The target is a MerR family transcriptional regulator from Burkholderiales, possibly a single domain of it: MERTAIAIPLWLSDADTDGWLDRTELARACQVGPEFIDALISEGLLEPALAEPDWRFGSAEIARVQRITRLRRDFEASMPSLALMLDLLDEIDQLRAQLRRVHVCQESPAAP

The starting binder is a nanobody, numbered sequentially along its chain: QVKLQESGGGLVQPGESLTLSCAVSVRRSRGFPLGWYRQAPGKQREMVASITSLGVTIYLDSVKGRFTVSRDNTKNTVKLQMNSLKPEDTAIYYCNAASFQSGGEREYWGQGTQVTVSS

Co-folded model of the target and the binder:
């Protein structure tokens, strides 16, 4: 179940100013050590929703960490292997998004 | 948190070239598709070019063959080379980044840079 109370700031497309998690709360919500969150950020595998004045995290980051932990468990993956897996999965998502843009353009002239 | 800063806009004559650049403030840009959008006064913002983390590009039909998008993941930059500029290319150009982290997409926008092609 997604946490519905987590918010993001106004300069993010879904911004809300309350309900952010800090690093310790994110780690607790995902049942990992805070040092694992630090490692993910250091490696660029997780981007905080807000970094100033402190790191803040929303539901997207919870889901990201949960996905990472499932991959780590299921494949017994090292951090470099996780990074590669995430790069490929993210690229697949980006390609699918590009296909949707092409599909919309092709459909617009044919629409009623 | 992702911040984008465009540069390289200006006033040019038809047929001239301009290079737009965008600095992306992230630790690792490979997880972010990058792109350029433009908006002329009174018109909707439209996608001009998009590039995936691994370099797959798409373009607005009217700019194909004239514009080239590229990225440098080491420097966390995206560039738009604009050749054979026309007055109809006049617009504010915005750098865009998207995040596909689980749970939803986040989109980030720069402040925009003006490109004016004299008529």
């Amino acid at each position: 179940m997604e946490r519905t109370a987590i918010a993001i700031p106004l300069w993010l497309s879904d911004a809300d100013t309350d309900g952010w998690l800090d690093r310790t709360e994110l780690a607790r919500a995902c049942q990992v050590g805070p040092e694992f969150i630090d490692a993910l950020i250091s490696e660029g595998l997780l981007e905080p929703a807000l970094a100033e004045p402190d790191w803040r995290f929303g539901s997207a980051e919870i889901a990201r960490v949960q996905r990472i932990t499932r991959l780590r468990r299921d494949f017994e993956a090292s951090m470099p292997s996780l990074a590669l897996m995430l790069d490929l999965l993210d690229e697949i998502d980006q390609l699918r998004a590009q296909l949707r843009r092409v599909h919309v353009c092709q459909e617009s002239p044919a629409a009623p | 948190q992702v911040k984008l800063q465009e540069s390289g806009g200006g006033l040019v004559q038809p047929g001239e070239s301009l290079t737009l650049s965008c600095a992306v403030s992230v630790r690792r840009s490979r997880g972010f598709p990058l792109g350029w959008y433009r908006q002329a006064p009174g018109k909707q913002r439209e996608m001009v070019a998009s590039i995936t983390s691994l370099g797959v590009t798409i373009y607005l039909d009217s700019v194909k063959g004239r514009f080239t998008v590229s990225r440098d993941n080491t420097k966390n930059t995206v560039k738009l080379q604009m050749n054979s500029l026309k007055p109809e290319d006049t617009a504010i150009y915005y750098c865009n980044a998207a995040s596909f982290q689980s749970g939803g997409e986040r989109e980030y926008w720069g402040q925009g840079t003006q490109v004016t092609v004299s008529s």

All structures here are computed, and every change in binding is a model's prediction about the interface rather than a measurement.

Is lysine in place of the binder's Arg27, in CDR1, harmful or helpful? Neither, by prediction. Arginine rests against target Ile41, whereas lysine rests against Gly44 in a shifted pose, and the binder's Gln1 loses two hydrogen bonds. Neither side chain forms a salt bridge, so either long, flexible residue may serve. The starting design remains the template, the best design so far, on which the next variant is built.

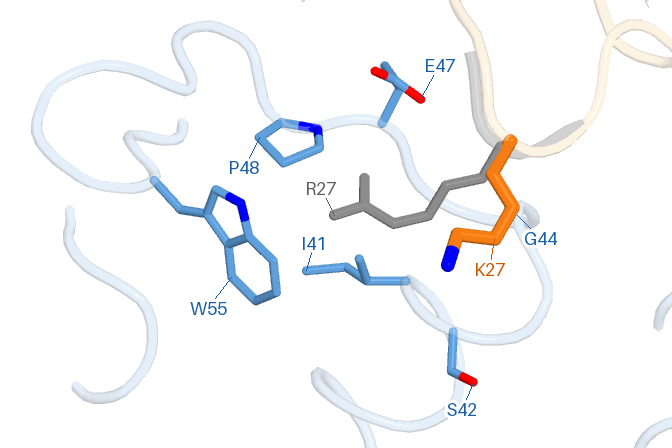
Lysine (orange) in place of Arg27 (gray), with target residues in blue, including Ile41, Ser42 and Gly44. Each close-up shows one of several predicted models, with close polar atoms joined by dashes; the discussion ignores those that don't recur across predictions.

Is predicted binding lower or higher with tyrosine in place of the binder's Phe100, in CDR3? Higher. Both rings lie against Asp93, Gln94 and Ala97 on a target helix. The contacts show no immediate gain, but the added hydroxyl plausibly suits this polar surface while the ring preserves the packing. Tyr100 joins the template.

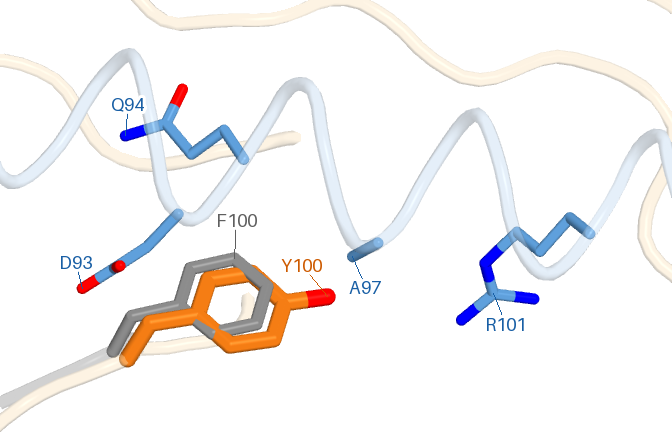
Tyrosine in place of Phe100, with target Asp93, Gln94, Ala97 and Arg101.

Does serine in place of Thr52, in CDR2, make a better, worse or equivalent binder? A worse one, the model predicts. Serine keeps the hydrogen bond to target Glu91 and the contact with Gln94, but no longer packs against Glu91 or Gln98. The binder's Ser50 also loses its hydrogen bonds to target Gln98. Threonine's methyl group seems to fill useful space, and Thr52 stays.

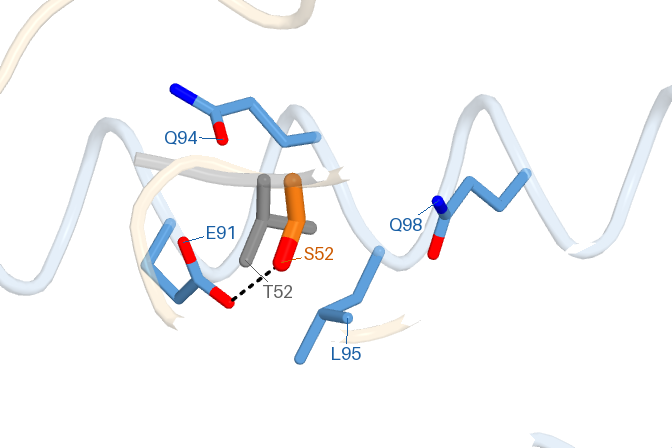
Serine in place of Thr52, with target Glu91, Gln94, Leu95 and Gln98.

Is serine in place of the binder's Pro33, in CDR1, harmful or helpful? Helpful, according to the prediction. Both residues touch target Gln94. The binder's Arg27 gains contacts with target Ser42 and Gly44, although its Arg30 loses a salt bridge to Asp87. Removing proline's rigid ring may let the loop settle more comfortably. Ser33 is carried forward.

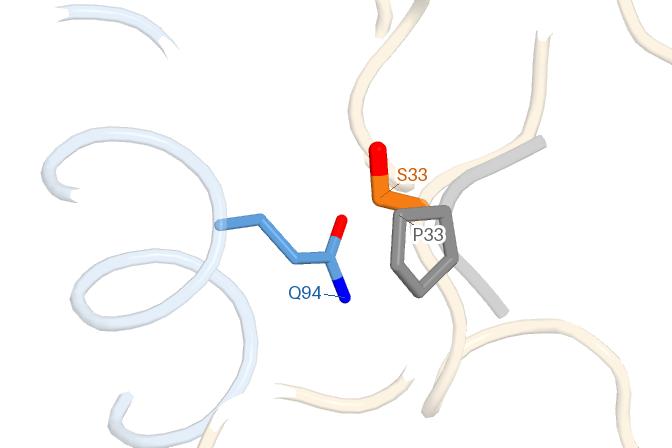
Serine in place of Pro33, with target Gln94.

Is computed binding lower or higher with lysine in place of the binder's Arg106, in CDR3? Much lower. Lysine retains the salt bridge to target Glu61 but gives up arginine's packing against Trp20, Ala60 and Glu61, and the pose shifts. Charge alone appears insufficient: arginine's broad, flat guanidinium group offers a surface that lysine's tip lacks. The template keeps Arg106.

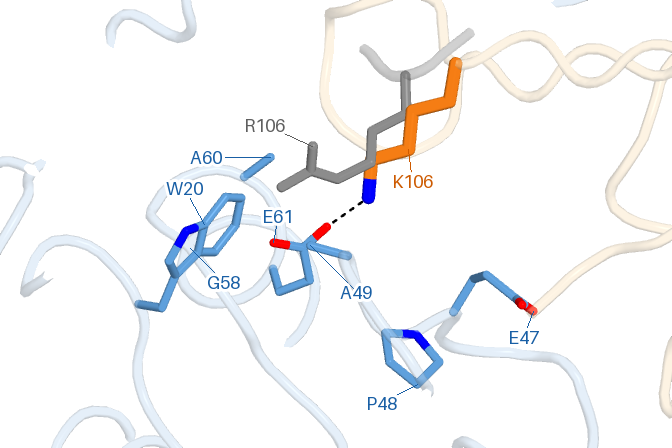
Lysine in place of Arg106, with target residues including Trp20, Ala60 and Glu61.

With aspartate in place of Glu107, in CDR3, is the binder better, worse or equivalent? Worse, as modelled. Glutamate only grazes target Arg101, and the shorter aspartate has no lasting contact at all. The binder's neighboring Arg106 also comes away from target Trp20, so the cost may lie partly in a disturbed loop. Glu107 is retained.

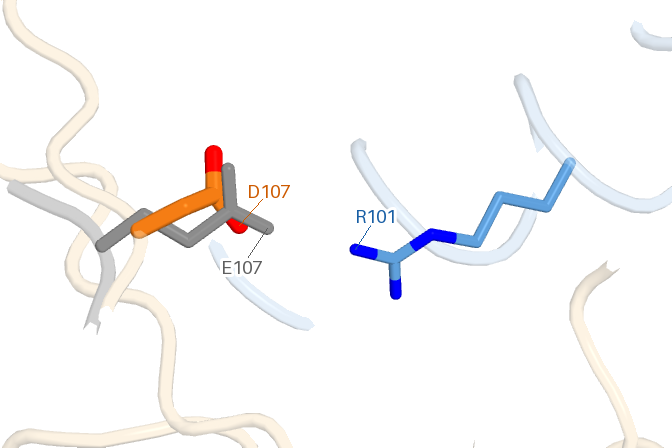
Aspartate in place of Glu107, with target Arg101.

Does aspartate in place of the binder's Gly31, in CDR1, harm or help? It is predicted to do considerable harm. Glycine sits at the edge of contact with target Asp90 and Gln94. Aspartate brings a negative charge close to target Glu47, and the pose changes, with the binder's Gln1 losing its hold on Pro48 and Leu50. Repulsion is a likely cause, perhaps along with the loss of glycine's flexibility. The mutation is dropped.

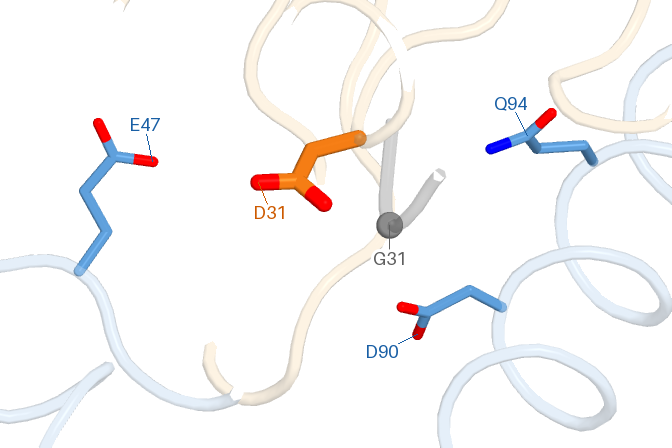
Aspartate in place of Gly31, with target Glu47, Asp90 and Gln94.

Is binding expected to be lower or higher with phenylalanine in place of the binder's Arg28, in CDR1? Lower. Arginine lies against target Gly44 and pairs with Asp87, while the uncharged ring finds no stable partner. In the altered pose the binder's Arg30 takes over the salt bridge to Asp87, which apparently does not compensate. Arg28 stays.

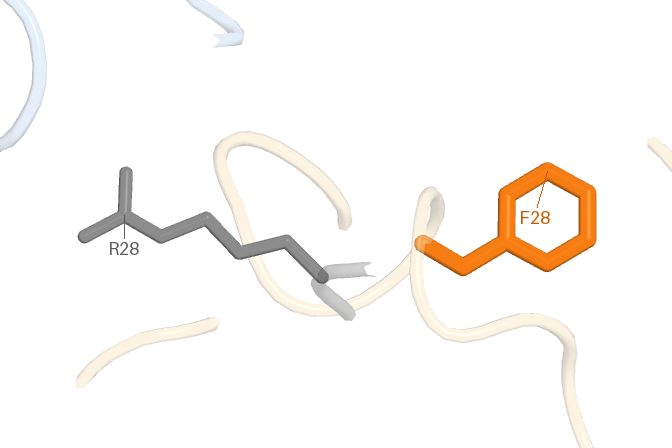
Phenylalanine in place of Arg28, with the old binder laid onto the new pose and no target residue near enough to draw.

Is the binder better, worse or equivalent with tyrosine in place of Ser102, in CDR3? The prediction is worse. Serine just brushes target Ala63, whereas tyrosine packs against Ala60, Glu61 and Arg64 and hydrogen-bonds to the backbone of Glu47. However, the binder's Gln1 loses contact with target Pro48 and Leu50, and its Arg27 with Gly44. The large ring may make its own contacts at the expense of others. The template is unchanged.

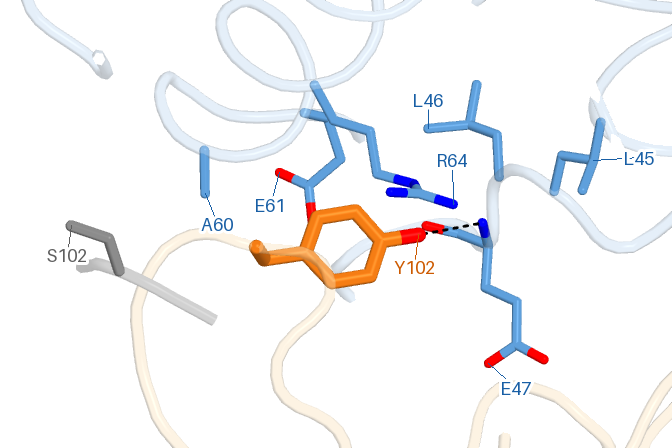
Tyrosine in place of Ser102, with the old binder laid onto the new pose and target residues including Glu47, Ala60, Glu61 and Arg64.

Is glycine in place of the binder's Ser33 harmful or helpful? Helpful, the model suggests. Serine packs against target Gln94, while glycine hardly reaches it, and nothing is gained elsewhere, so the contacts do not explain the result. The progression from proline to serine to glycine suggests that this CDR1 position benefits from less bulk or more backbone freedom. Gly33 enters the template.

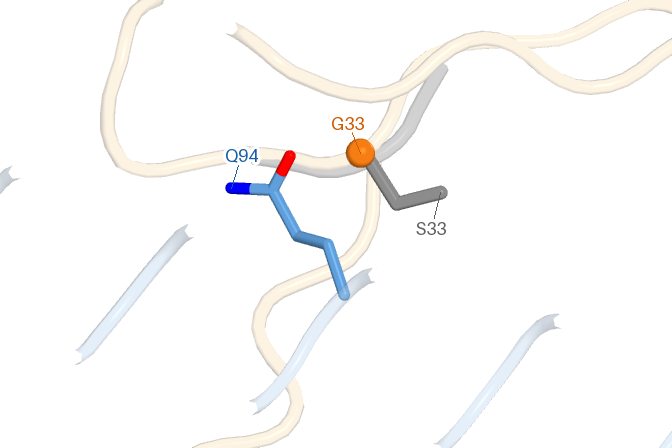
Glycine in place of Ser33, with target Gln94.

Does predicted binding fall or rise with phenylalanine in place of the binder's Tyr108, in CDR3? It falls. Neither ring has a persistent contact with the target, yet the binder's Gln1 loses its hydrogen bond to target Glu47, and its Gln101 lets go of Ala63 and Arg67. The effect looks indirect, perhaps because the hydroxyl helps organize the binder itself. Tyr108 is kept.

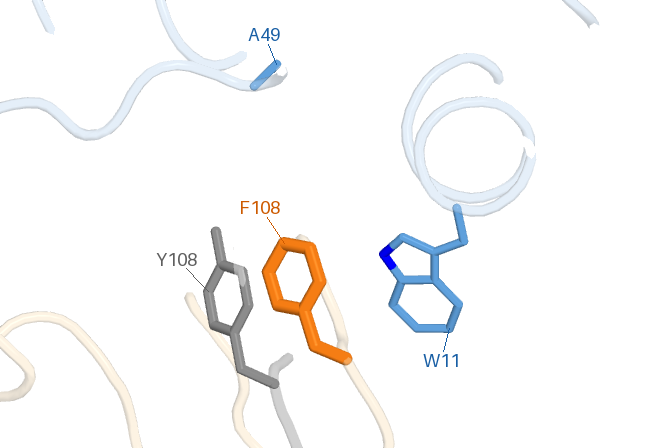
Phenylalanine in place of Tyr108, with target Trp11 and Ala49.

Does glycine in place of that same Tyr108 give a better, worse or equivalent binder? Worse, by the computation. Glycine comes marginally into contact with target Leu10 and Trp11, and Trp11 now packs against the binder's Lys3, Leu4 and Val26. Meanwhile the binder's Gln1 and Val2 lose target Glu47. Both replacements cost the Gln1 hydrogen bond, which fits a supporting role for the whole tyrosine. It remains in the template.

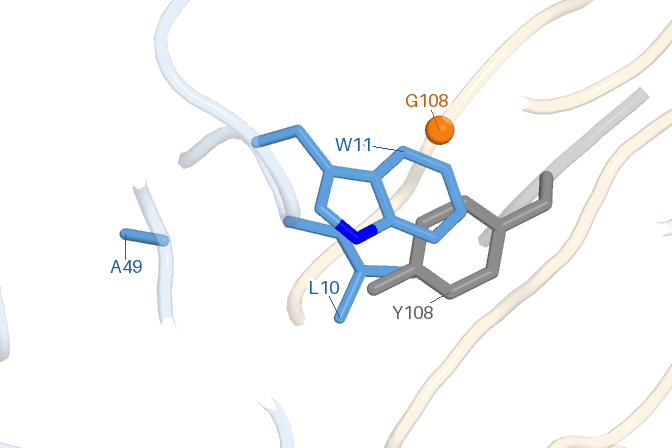
Glycine in place of Tyr108, with target Leu10, Trp11 and Ala49.

Is lysine in place of the binder's Arg106 harmful or helpful now that the template carries Gly33? Very harmful, in the prediction. Once more the salt bridge to target Glu61 survives while the packing against Trp20 and Ala60 disappears. New salt bridges from the binder's Glu105 and Glu107 to target Arg101 do not offset this. The repeat supports the inference that arginine's shape matters, and Arg106 stays.

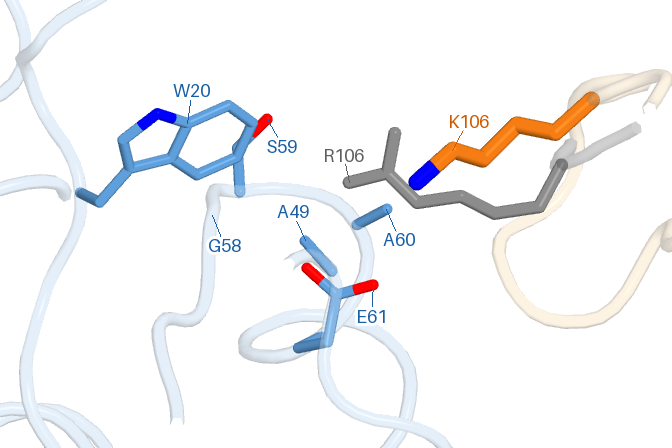
Lysine in place of Arg106, with target residues including Trp20, Ser59, Ala60 and Glu61.

Is modelled binding lower or higher with glutamine in place of the binder's Thr52? Far lower. Threonine hydrogen-bonds to target Glu91 and nestles among Glu91, Gln94, Leu95 and Gln98. Glutamine keeps only the contact with Gln94. Taken with the serine variant, this suggests a snug site that wants both a short hydroxyl-bearing side chain and a methyl group. The template retains Thr52.

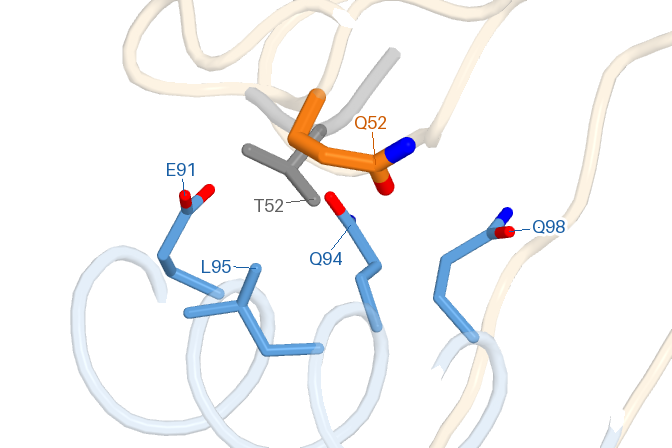
Glutamine in place of Thr52, with target Glu91, Gln94, Leu95 and Gln98.

With aspartate in place of Ser53, in CDR2, is the binder better, worse or equivalent? It is predicted to be worse. Aspartate preserves serine's backbone hydrogen bonds to target Glu91 and Gln94 and adds another bond to Gln94, but it puts a negative charge beside Glu91. That repulsion probably outweighs the gain, and several CDR1 contacts are lost too. Ser53 stays.

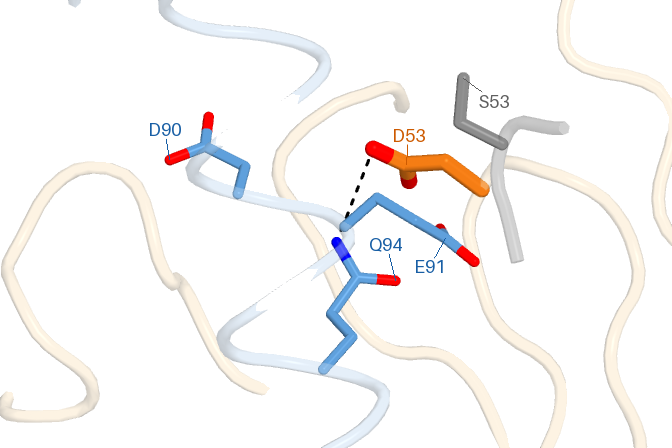
Aspartate in place of Ser53, with target Asp90, Glu91 and Gln94.

Is arginine in place of the binder's Ser53 harmful or helpful? Strongly harmful, as computed. Arginine reaches target Asp87 to form a salt bridge, but the backbone hydrogen bond to Glu91 breaks. The pose moves, and the binder's Gln1 and Val2 part from target Glu47. Since either charge fares worse than serine, a small, neutral residue seems to fit best here. The mutation is not kept.

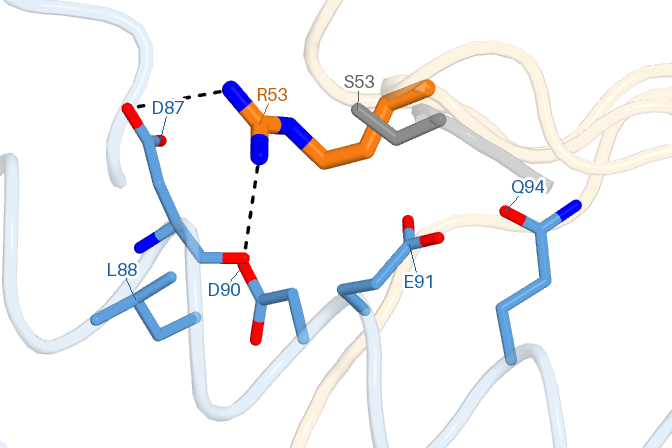
Arginine in place of Ser53, with target residues including Asp87, Glu91 and Gln94.

Is binding expected to be lower or higher with proline in place of the binder's Ile51, in CDR2? Much lower. Isoleucine scarcely meets target Gln98, and proline only skims Gln94 and Gln98. However, the binder's adjacent Thr52 stops packing against target Glu91, and its Tyr100 loses a hydrogen bond to Arg101. Proline restricts the backbone and removes an amide hydrogen, so it may distort the base of CDR2. Ile51 is retained.

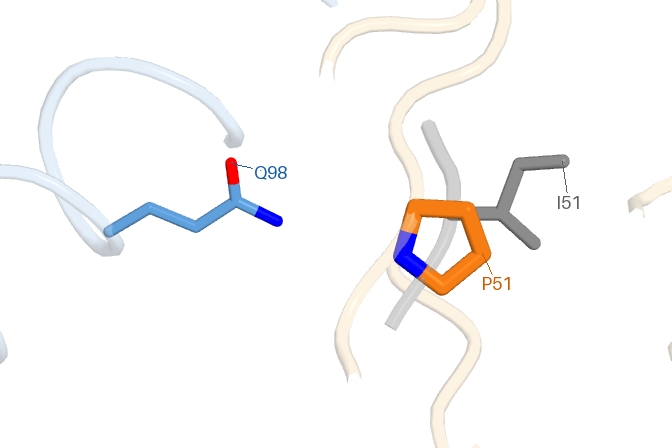
Proline in place of Ile51, with target Gln98.

The best design overall carries tyrosine in place of Phe100 and glycine in place of Pro33. It is predicted to bind far better than the starting design, with a confidently modelled interface.

Its sequence is: QVKLQESGGGLVQPGESLTLSCAVSVRRSRGFGLGWYRQAPGKQREMVASITSLGVTIYLDSVKGRFTVSRDNTKNTVKLQMNSLKPEDTAIYYCNAASYQSGGEREYWGQGTQVTVSS

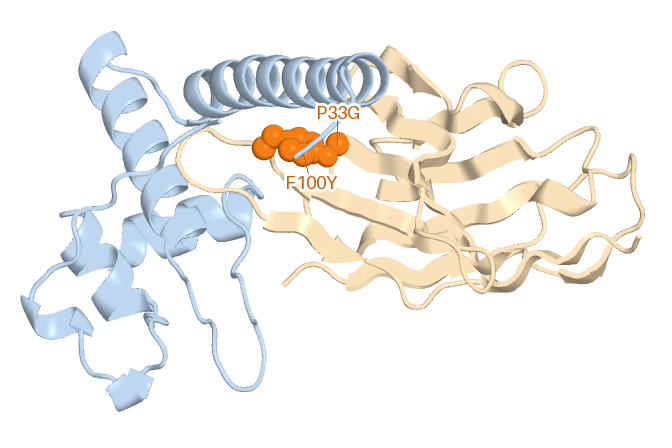
The final complex, with the target in pale blue, the binder in pale orange and the residues that differ from the start as orange spheres.

The predictions favor a binder that lies closely along the target helix from Asp87 to Val102. Threonine at binder position 52 supplies both a hydrogen bond and packing, and a small, neutral serine at 53 leaves the backbone free to bond with target Glu91 and Gln94. The binder's Ser50, Leu54, Val56 and Ile58 extend this contact. Tyrosine is preferred at 100, where it packs on the helix and bonds to target Arg101, and glycine is preferred at 33.

Around that helix, the models favor arginine at binder position 28 to pair with target Asp87, and arginine at 106 to combine a salt bridge to Glu61 with packing on Trp20 and Ala60. The binder's Gln101 meets target Ala63, Arg64 and Arg67, while its Gln1 and Val2 hold the loop from Glu47 to Ala51. Position 27 tolerates arginine or lysine.

The predictions argue against negative charge at binder positions 31 and 53, near the target's acidic residues, and against long or bulky side chains at 52, 53 and 102. They also favor keeping the binder's Ile51, Glu107 and Tyr108, which touch the target little but may support the residues that do.